# A helical minibinder against a Sphingobacterium tail fiber domain protein

A tyrosine on a short strand marks one end of the binding site on this tail fiber domain-containing protein from Sphingobacterium. From there the site runs along a helix lined with leucines and isoleucines and bordered by charged side chains. The binder was an 89-residue miniprotein with two helices.

Target sequence: MTIKSIVIIGAIMGFAHTANAQQIEEKELKVNVQTISQPFAVLNSLEPVTFNFNTEKYKAFELPKSKQYGFTTANASPEVITKQAKIYKTGKNATKAFQYDEVNNENLIPVLVAAIKEQKAEIEALRKELENLKKTAE

Starting binder: GKKKKKRRRKKRQEFLKKFIEELKKMEKPTKKLRKQLEEVKEEVKKSSKNKKKKKEKIKFAMDEVEEALNEKNKFTKNFRAAFLRRAKK

Modelled complex:
């Protein structure tokens, strides 16, 4: 009996206990799929900063008073910017919303992965070219 | 609670900032290494004369590029592995 056989038996029993869920194929769910090109252009557009929210001017927004770590949005690539929307009280049983742009950390993760892959691919290309050059120089 | 969420969000932001800075630091040396390799390629092409000093200079330059590539390959592998471990939830 192999380890693969044990895993298969366990997986079958696990599926018997799974609740019904609609499976939507990725090709049906996602449209306009394109690879991330030039991830370093995106990363180079990010200006890392510390800042404080202007809680004196915007007391009603109940924003944190502590120092924040983040990025400016002025020059950041649009792919990594999202609007934040928050509510605040304006009276008894009354609320309003405010919004601001910020760099979206979750959108940065695919960009970071693309940057790592690009660096790995370039290092591998340089190595192959070096090996070919060594053969020519023999 | 709200305090735990705020603390975890702050730690993730600090990690992302540091990780982005390290990635940006990797790009420039890799471009420099590409430029160095292209210069060595040109020296090999120009070496139509089999002068011993020129061959030794070319070999030394290729060895420097190879050593730098080996260091970059190790760093990139470790960097990618560390990033993927921390990006998982």
């Amino acid at each position: 009996m192999t380890i693969k056989s044990i895993v298969i038996i366990g997986a079958i029993m696990g599926f018997a206990h799974t609740a019904n869920a609609q499976q939507i194929e990725e090709k049906e769910l996602k449209v306009n799929v394109q690879t991330i090109s030039q991830p370093f252009a995106v990363l180079n557009s990010l200006e890392p900063v510390t800042f404080n929210f202007n809680t004196e001017k915007y007391k009603a927004f109940e924003l944190p008073k502590s120092k924040q770590y983040g990025f400016t949005t002025a020059n950041a690539s649009p792919e990594v910017i999202t609007k934040q929307a928050k509510i605040y009280k304006t009276g008894k049983n009354a609320t309003k919303a405010f919004q601001y742009d910020e760099v979206n950390n979750e959108n940065l993760i695919p960009v970071l992965v693309a940057a790592i892959k690009e660096q790995k691919a370039e290092i591998e290309a340089l190595r192959k070219e070096l090996e070919n050059l060594k053969k020519t120089a023999e | 609670g709200k305090k735990k969420k705020k603390r975890r969000r702050k730690k993730r932001q600090e990690f992302l900032k540091k990780f982005i800075e390290e990635l940006k630091k990797m790009e420039k040396p890799t471009k420099k290494l590409r430029k160095q390799l292209e210069e060595v390629k040109e020296e090999v092409k120009k070496s139509s004369k089999n002068k011993k000093k020129k061959k030794e200079k070319i070999k030394f330059a290729m060895d420097e590029v190879e050593e730098a590539l080996n260091e970059k390959n190790k760093f990139t592998k470790n960097f990618r592995a560390a990033f993927l471990r921390r990006a998982k939830k």

All structures and binding effects here are model predictions, and experiments might show otherwise. Each trial mutated the template, the best binder up to that point.

## The middle of the target helix

The first trial introduced T30V+V65L. The binder's Thr30 hydrogen-bonded to target Gln119 and lay against Glu122, while its Val65 grazed target Leu130. Adding these mutations was predicted to make binding tighter, and the variant became the template. Val30 gave up the hydrogen bond but reached target Ile123, and Leu65 still only grazed Leu130. A methyl in place of a hydroxyl plausibly suited this nonpolar stretch, though neither mutation was tested alone.

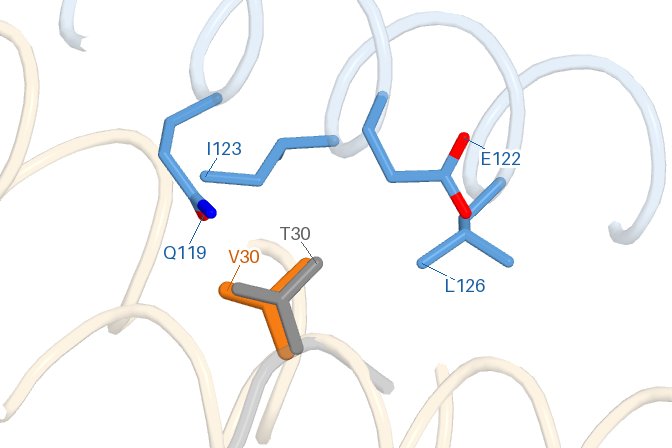
T30V beside target Gln119, Glu122, Ile123 and Leu126, with the old side chain gray, the new one orange and target residues blue. These views use one predicted model apiece and draw its polar contacts as dashes; the text counts only contacts that most of the models share.

## Charged borders and the helix tip

R12F+E66D replaced two salt-bridging binder residues: Arg12, paired with target Glu106, and Glu66, which paired with Lys134 and touched Leu130. Compared with the template, this binder showed a large loss of predicted affinity. It could not be placed reliably on the target. Phenylalanine cannot form a salt bridge and aspartate has less reach than glutamate, but the cause remained uncertain.

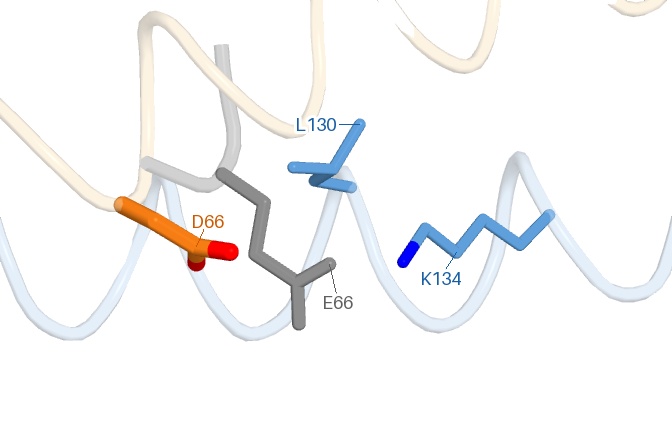
E66D near target Leu130 and Lys134, with the variant laid onto the earlier design's pose.

In V44L+K55M+K72R, the binder's Val44 had rested on target Leu133, its Lys55 had brushed Ala137, and its Lys72 had lain against Ile123. Following these mutations, the binder was predicted to bind far more weakly. Again no dependable arrangement emerged, leaving no contacts to explain why such modest substitutions cost so much.

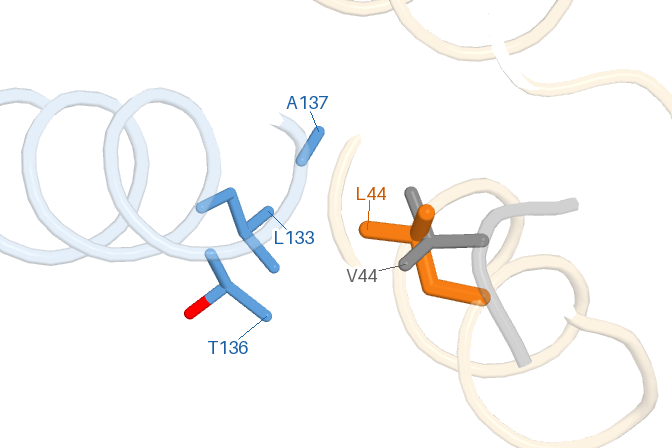
V44L beside target Leu133, Thr136 and Ala137.

Q13N+R34E+N73Y came next. The binder's Gln13 touched target Tyr69 and hydrogen-bonded to its backbone, Arg34 bridged to Glu122 and Glu129 over Leu126, and Asn73 met Ile123. The mutations were expected to make binding much weaker. Asn13 bonded to target Asn105 instead, and Tyr73 spread over Ile123, Glu124 and Arg127, while binder Lys72 left Ile123. Glu34 lost its salt bridges and faced the like charge of Glu122, making this reversal the likeliest cause.

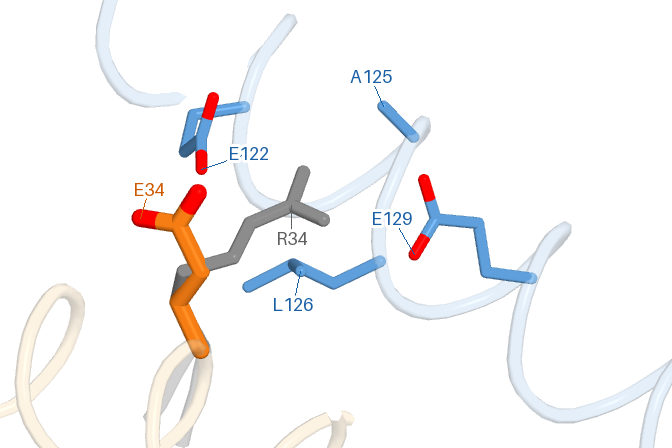
R34E among target Glu122, Ala125, Leu126 and Glu129.

L33A+E66D altered binder Leu33, which skimmed target Leu126, and Glu66, still in contact with Leu130 and Lys134. Relative to the template, the variant lost predicted affinity. Ala33 remained marginal, Asp66 held no lasting contact, and binder Lys41 and Val44 slipped off target Leu133 as others moved in. Aspartate may have been too short to reach Lys134, consistent with the earlier E66D variant.

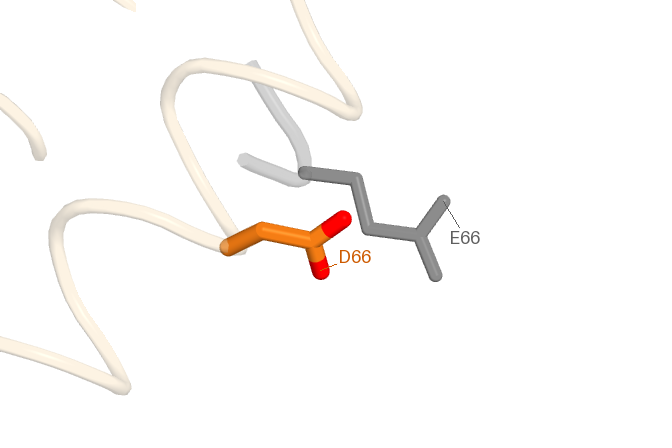
E66D, with the old binder laid onto the new pose and no target residue close enough to be drawn.

## The surface around target Ile116 and Gln119

E14K+E27N+K72H involved binder Glu14, which had no stable partner, Glu27, which touched target Phe40 and hydrogen-bonded to Asn44, and Lys72, which lay on Ile123. With these mutations the modelled binder held the target more strongly, and it became the template. Lys14 reached target Tyr69, Asn27 kept Phe40 while bonding to Gln119, and His72 nestled among Ile116, Gln119, Lys120 and Ile123. A compact ring probably suited that partly polar patch, although any of the mutations could have contributed.

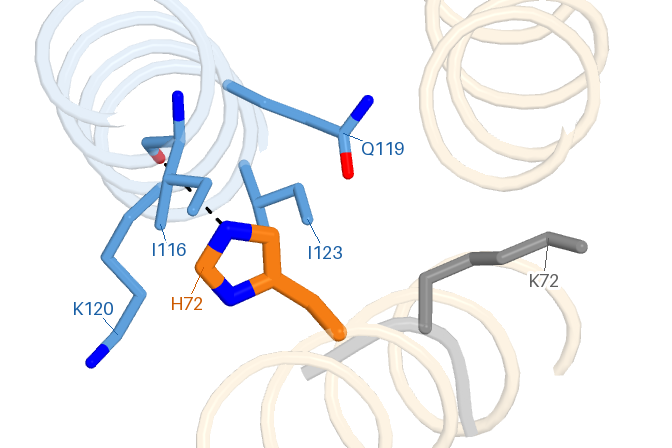
K72H among target Ile116, Gln119, Lys120 and Ile123, with the old binder laid onto the new pose.

L23H+I58D+N73E changed binder Leu23, seated against target Phe40, Ala115 and Ile116; Ile58, against Leu133 and Lys134; and Asn73, at the fringe of Lys120. Adding them was predicted to weaken binding. The binder shifted, His23 lost Ile116, and Asp58 had no steady partner. Glu73 gained Ile123 and a salt bridge to Arg127, which apparently could not offset putting polar groups at nonpolar contacts.

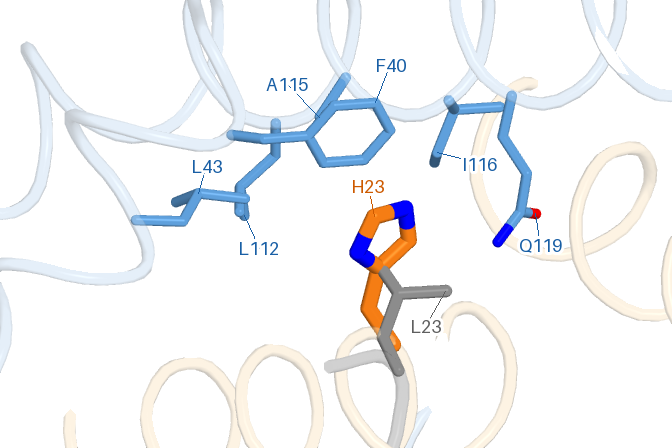
L23H among target Phe40, Leu43, Leu112, Ala115, Ile116 and Gln119.

## The flank at target Glu129

Before L37I+K41E+L69F, the binder's Leu37 covered target Leu126, Glu129 and Leu130, its Lys41 paired with Glu129 and touched Leu133, and its Leu69 met Lys120 and Ile123. The variant showed about the same predicted affinity as the template, which was retained. Ile37 kept both leucines, Phe69 lay against Ile123 and Arg127, and Glu41 stayed on Leu133 despite facing Glu129. The preserved nonpolar contacts may have mattered more than this salt bridge.

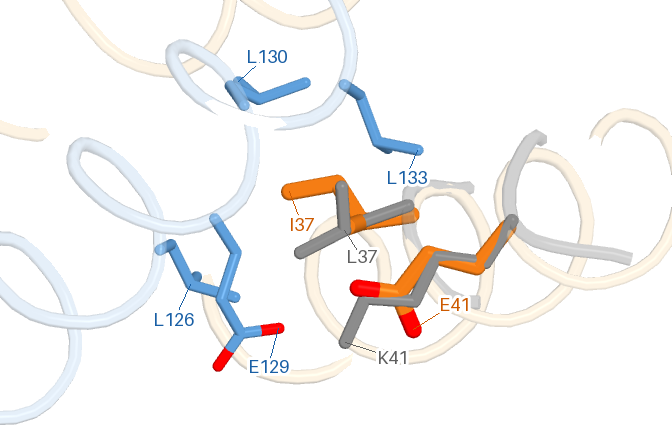
L37I and K41E beside target Leu126, Glu129, Leu130 and Leu133.

## From target Tyr69 to Ile123

L16Q+F19L replaced binder Leu16, which leaned on target Asn105, and Phe19, which only brushed Leu112. After these mutations, computed binding was far weaker. Gln16 stayed against Asn105 and bonded to its backbone, but Leu19 made no steady contact. Binder Arg9 also lost target Glu102, and Gln13 lost Tyr69. Reducing the nonpolar surface here may have loosened this whole end of the first helix.

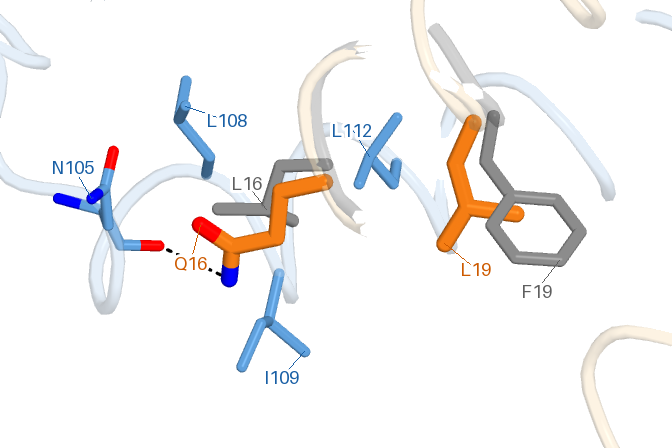
L16Q and F19L near target Asn105, Leu108, Ile109 and Leu112.

K14E+L65E+H72Q revisited binder Lys14, on target Tyr69; Leu65, by now set against Ile123, Leu126, Arg127 and Leu130; and His72, in its patch between Ile116 and Ile123. These mutations were expected to make binding weaker. Glu14 let go of Tyr69, and Gln72 exchanged packing against Ile116 for a bond to its backbone. Glu65 kept its neighbors and paired with Arg127, but burying a carboxylate among nonpolar side chains was probably costly.

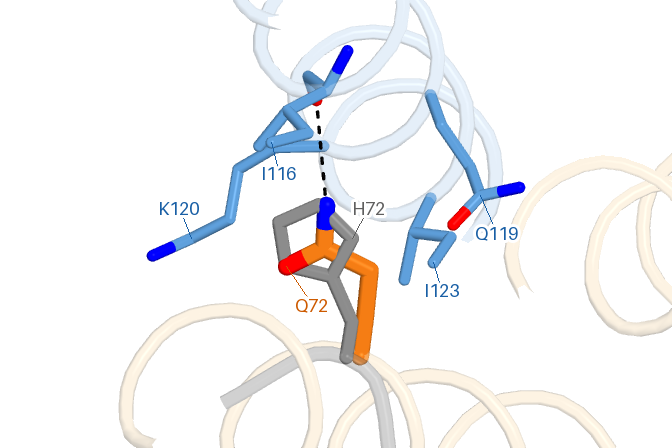
H72Q among target Ile116, Gln119, Lys120 and Ile123.

L16W+N27K+K41Y altered binder Leu16, against target Asn105; Asn27, touching Phe40 and bonded to Gln119; and Lys41, engaging Glu129 and Leu133. Compared with the template, predicted affinity fell sharply. No credible docked structure was obtained. Tryptophan might have crowded the target helix, but the other mutations could equally have been responsible.

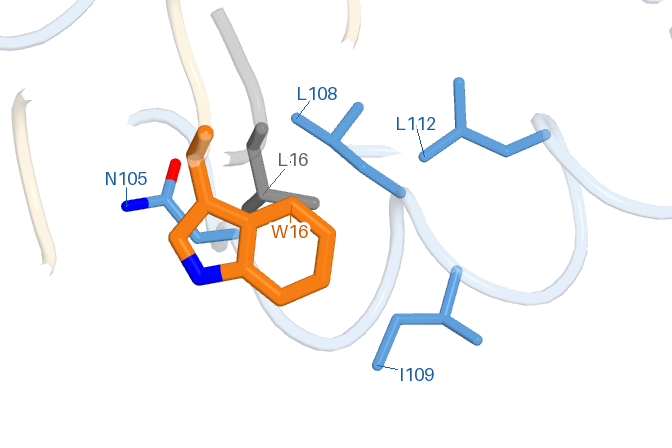
L16W near target Asn105, Leu108, Ile109 and Leu112.

## The patch around target Phe71

K17A+F75L shortened binder Lys17, which touched target Pro48, and Phe75, which touched Ile116. Following these mutations, the binder was predicted to bind more strongly, and it became the template. Ala17 only skimmed Pro48 and Phe71, and Leu75 had no steady partner. Elsewhere, binder Gln13 gained target Gly70 and Asn105, and Phe19 settled on Leu112, while Arg9 lost Glu102. The smaller side chains perhaps let their neighbors seat better.

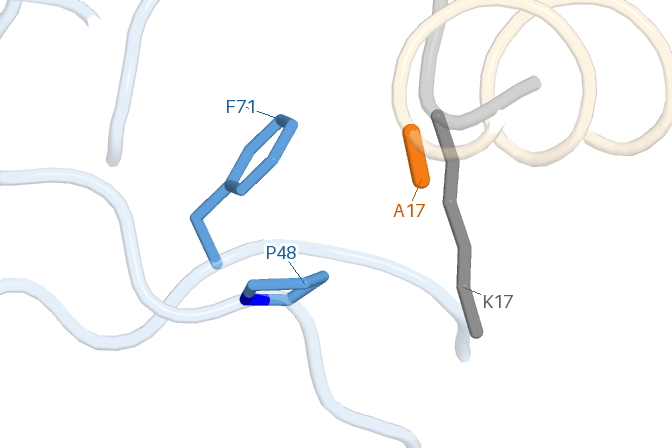
K17A near target Pro48 and Phe71.

K10E+I20T+N78K changed binder Lys10, which grazed target Lys67; Ile20, which contacted Leu43, Phe71 and Leu112; and Asn78, which had no regular partner. Adding them was predicted to tighten binding, and they were carried forward. Glu10 hydrogen-bonded to target Gln68, Thr20 kept only Phe71, and Lys78 stayed free. Binder Lys18 reached target Tyr69, and Lys24 bonded to the backbone of Leu43 and Leu46. These additions, and a more suitable charge near Lys67, may have outweighed the lost packing.

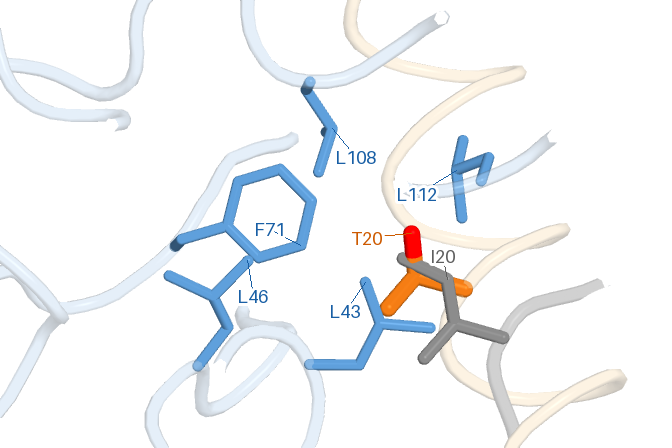
I20T among target Leu43, Leu46, Phe71, Leu108 and Leu112.

## Contacts along both binder helices

In K14Y+E66L+L69G, the binder's Lys14 had touched target Tyr69, its Glu66 had by now only grazed Arg127, and its Leu69 had lain against Lys120 and Ile123. The variant showed lower predicted affinity than the template. Tyr14 kept Tyr69, but binder Glu10 and Lys18 lost their partners, Leu66 found none, and Gly69 scarcely reached Ile123. Glycine removes packing surface and tends to destabilize helices, making it a plausible contributor.

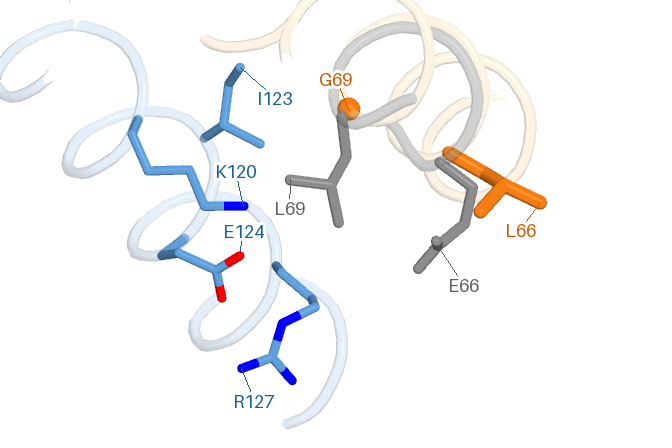
L69G and E66L near target Lys120, Ile123, Glu124 and Arg127.

R12L+K24M+M62Q replaced binder Arg12, paired with target Glu106; Lys24, touching Leu43 and bonded to its backbone and that of Leu46; and Met62, resting on Leu130. Afterward, modelled binding was about as strong as before, and the template stood. Leu12 met Asn105, Met24 kept Leu43, Gln62 kept Leu130, and binder Leu16 gained target Ile109. New packing may have balanced the lost polar bonds, suggesting that the missing Arg12 salt bridge alone did not explain the R12F+E66D result.

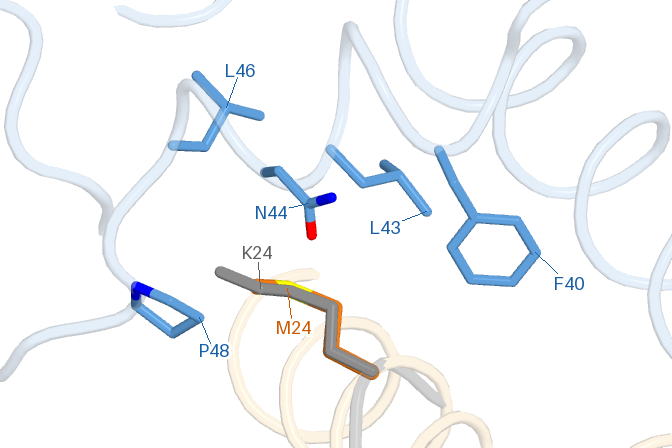
K24M near target Phe40, Leu43, Asn44, Leu46 and Pro48.

L23I+L33V+L69F involved binder Leu23, which touched target Phe40, Ala115 and Ile116 and bonded through its backbone to Gln119; Leu33, at the edge of Leu126; and Leu69, on Lys120 and Ile123. The mutations were expected to make little difference to binding and were not kept. Ile23 retained Phe40 and the Gln119 bond, Val33 took over Leu126 from binder Leu37, and Phe69 held Ile123. Nonpolar replacements seemed able to redistribute the packing at little cost.

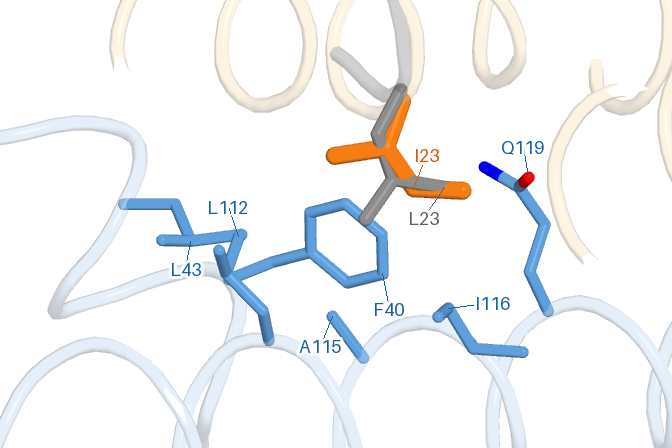
L23I among target Phe40, Leu43, Leu112, Ala115, Ile116 and Gln119.

## The whole interface

The best design was the template established by K10E+I20T+N78K, which also carried T30V+V65L, E14K+E27N+K72H and K17A+F75L. Its interface was confidently modelled, and its predicted binding was far better than that of the starting binder.

Final binder: GKKKKKRRREKRQKFLAKFTEELKKMNKPVKKLRKQLEEVKEEVKKSSKNKKKKKEKIKFAMDELEEALNEHNKLTKKFRAAFLRRAKK

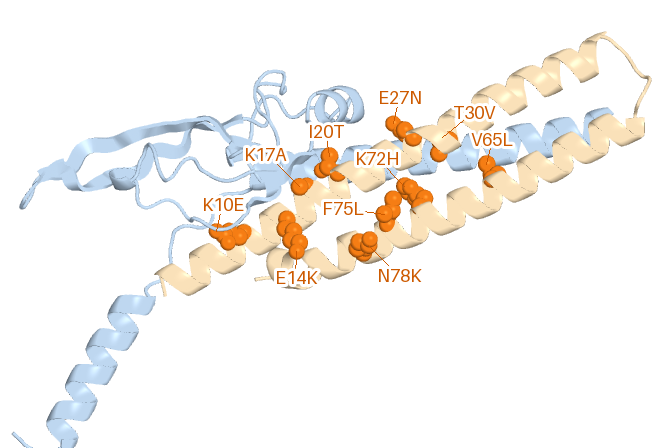
The whole final complex, with the target pale blue, the binder pale orange and the side chains that differ from the start as orange spheres.

Because mutations came in groups, individual preferences remain inferences. The predictions favored continuous nonpolar cover of the target helix from Leu112 to Leu133, supplied by binder positions 19, 23, 30, 37, 58, 65, 69 and 79. Isoleucine was tolerated at 23 and 37, and phenylalanine at 69. Among polar binder residues, they favored Arg34 between target Glu122 and Glu129, with His72 and Asn27 beside Gln119. Toward target Tyr69, they favored binder Glu10, Lys14 and Leu16, with small side chains at 17 and 20. The salt bridges from binder positions 12 and 41 appeared replaceable.

The predictions argued against an acid at binder position 34, polar or charged groups at 23, 58 and 65, glutamine or tryptophan at 16, aspartate at 66 and glycine at 69. Variants that gained a salt bridge to target Arg127 while giving up nonpolar side chains were predicted to bind more weakly.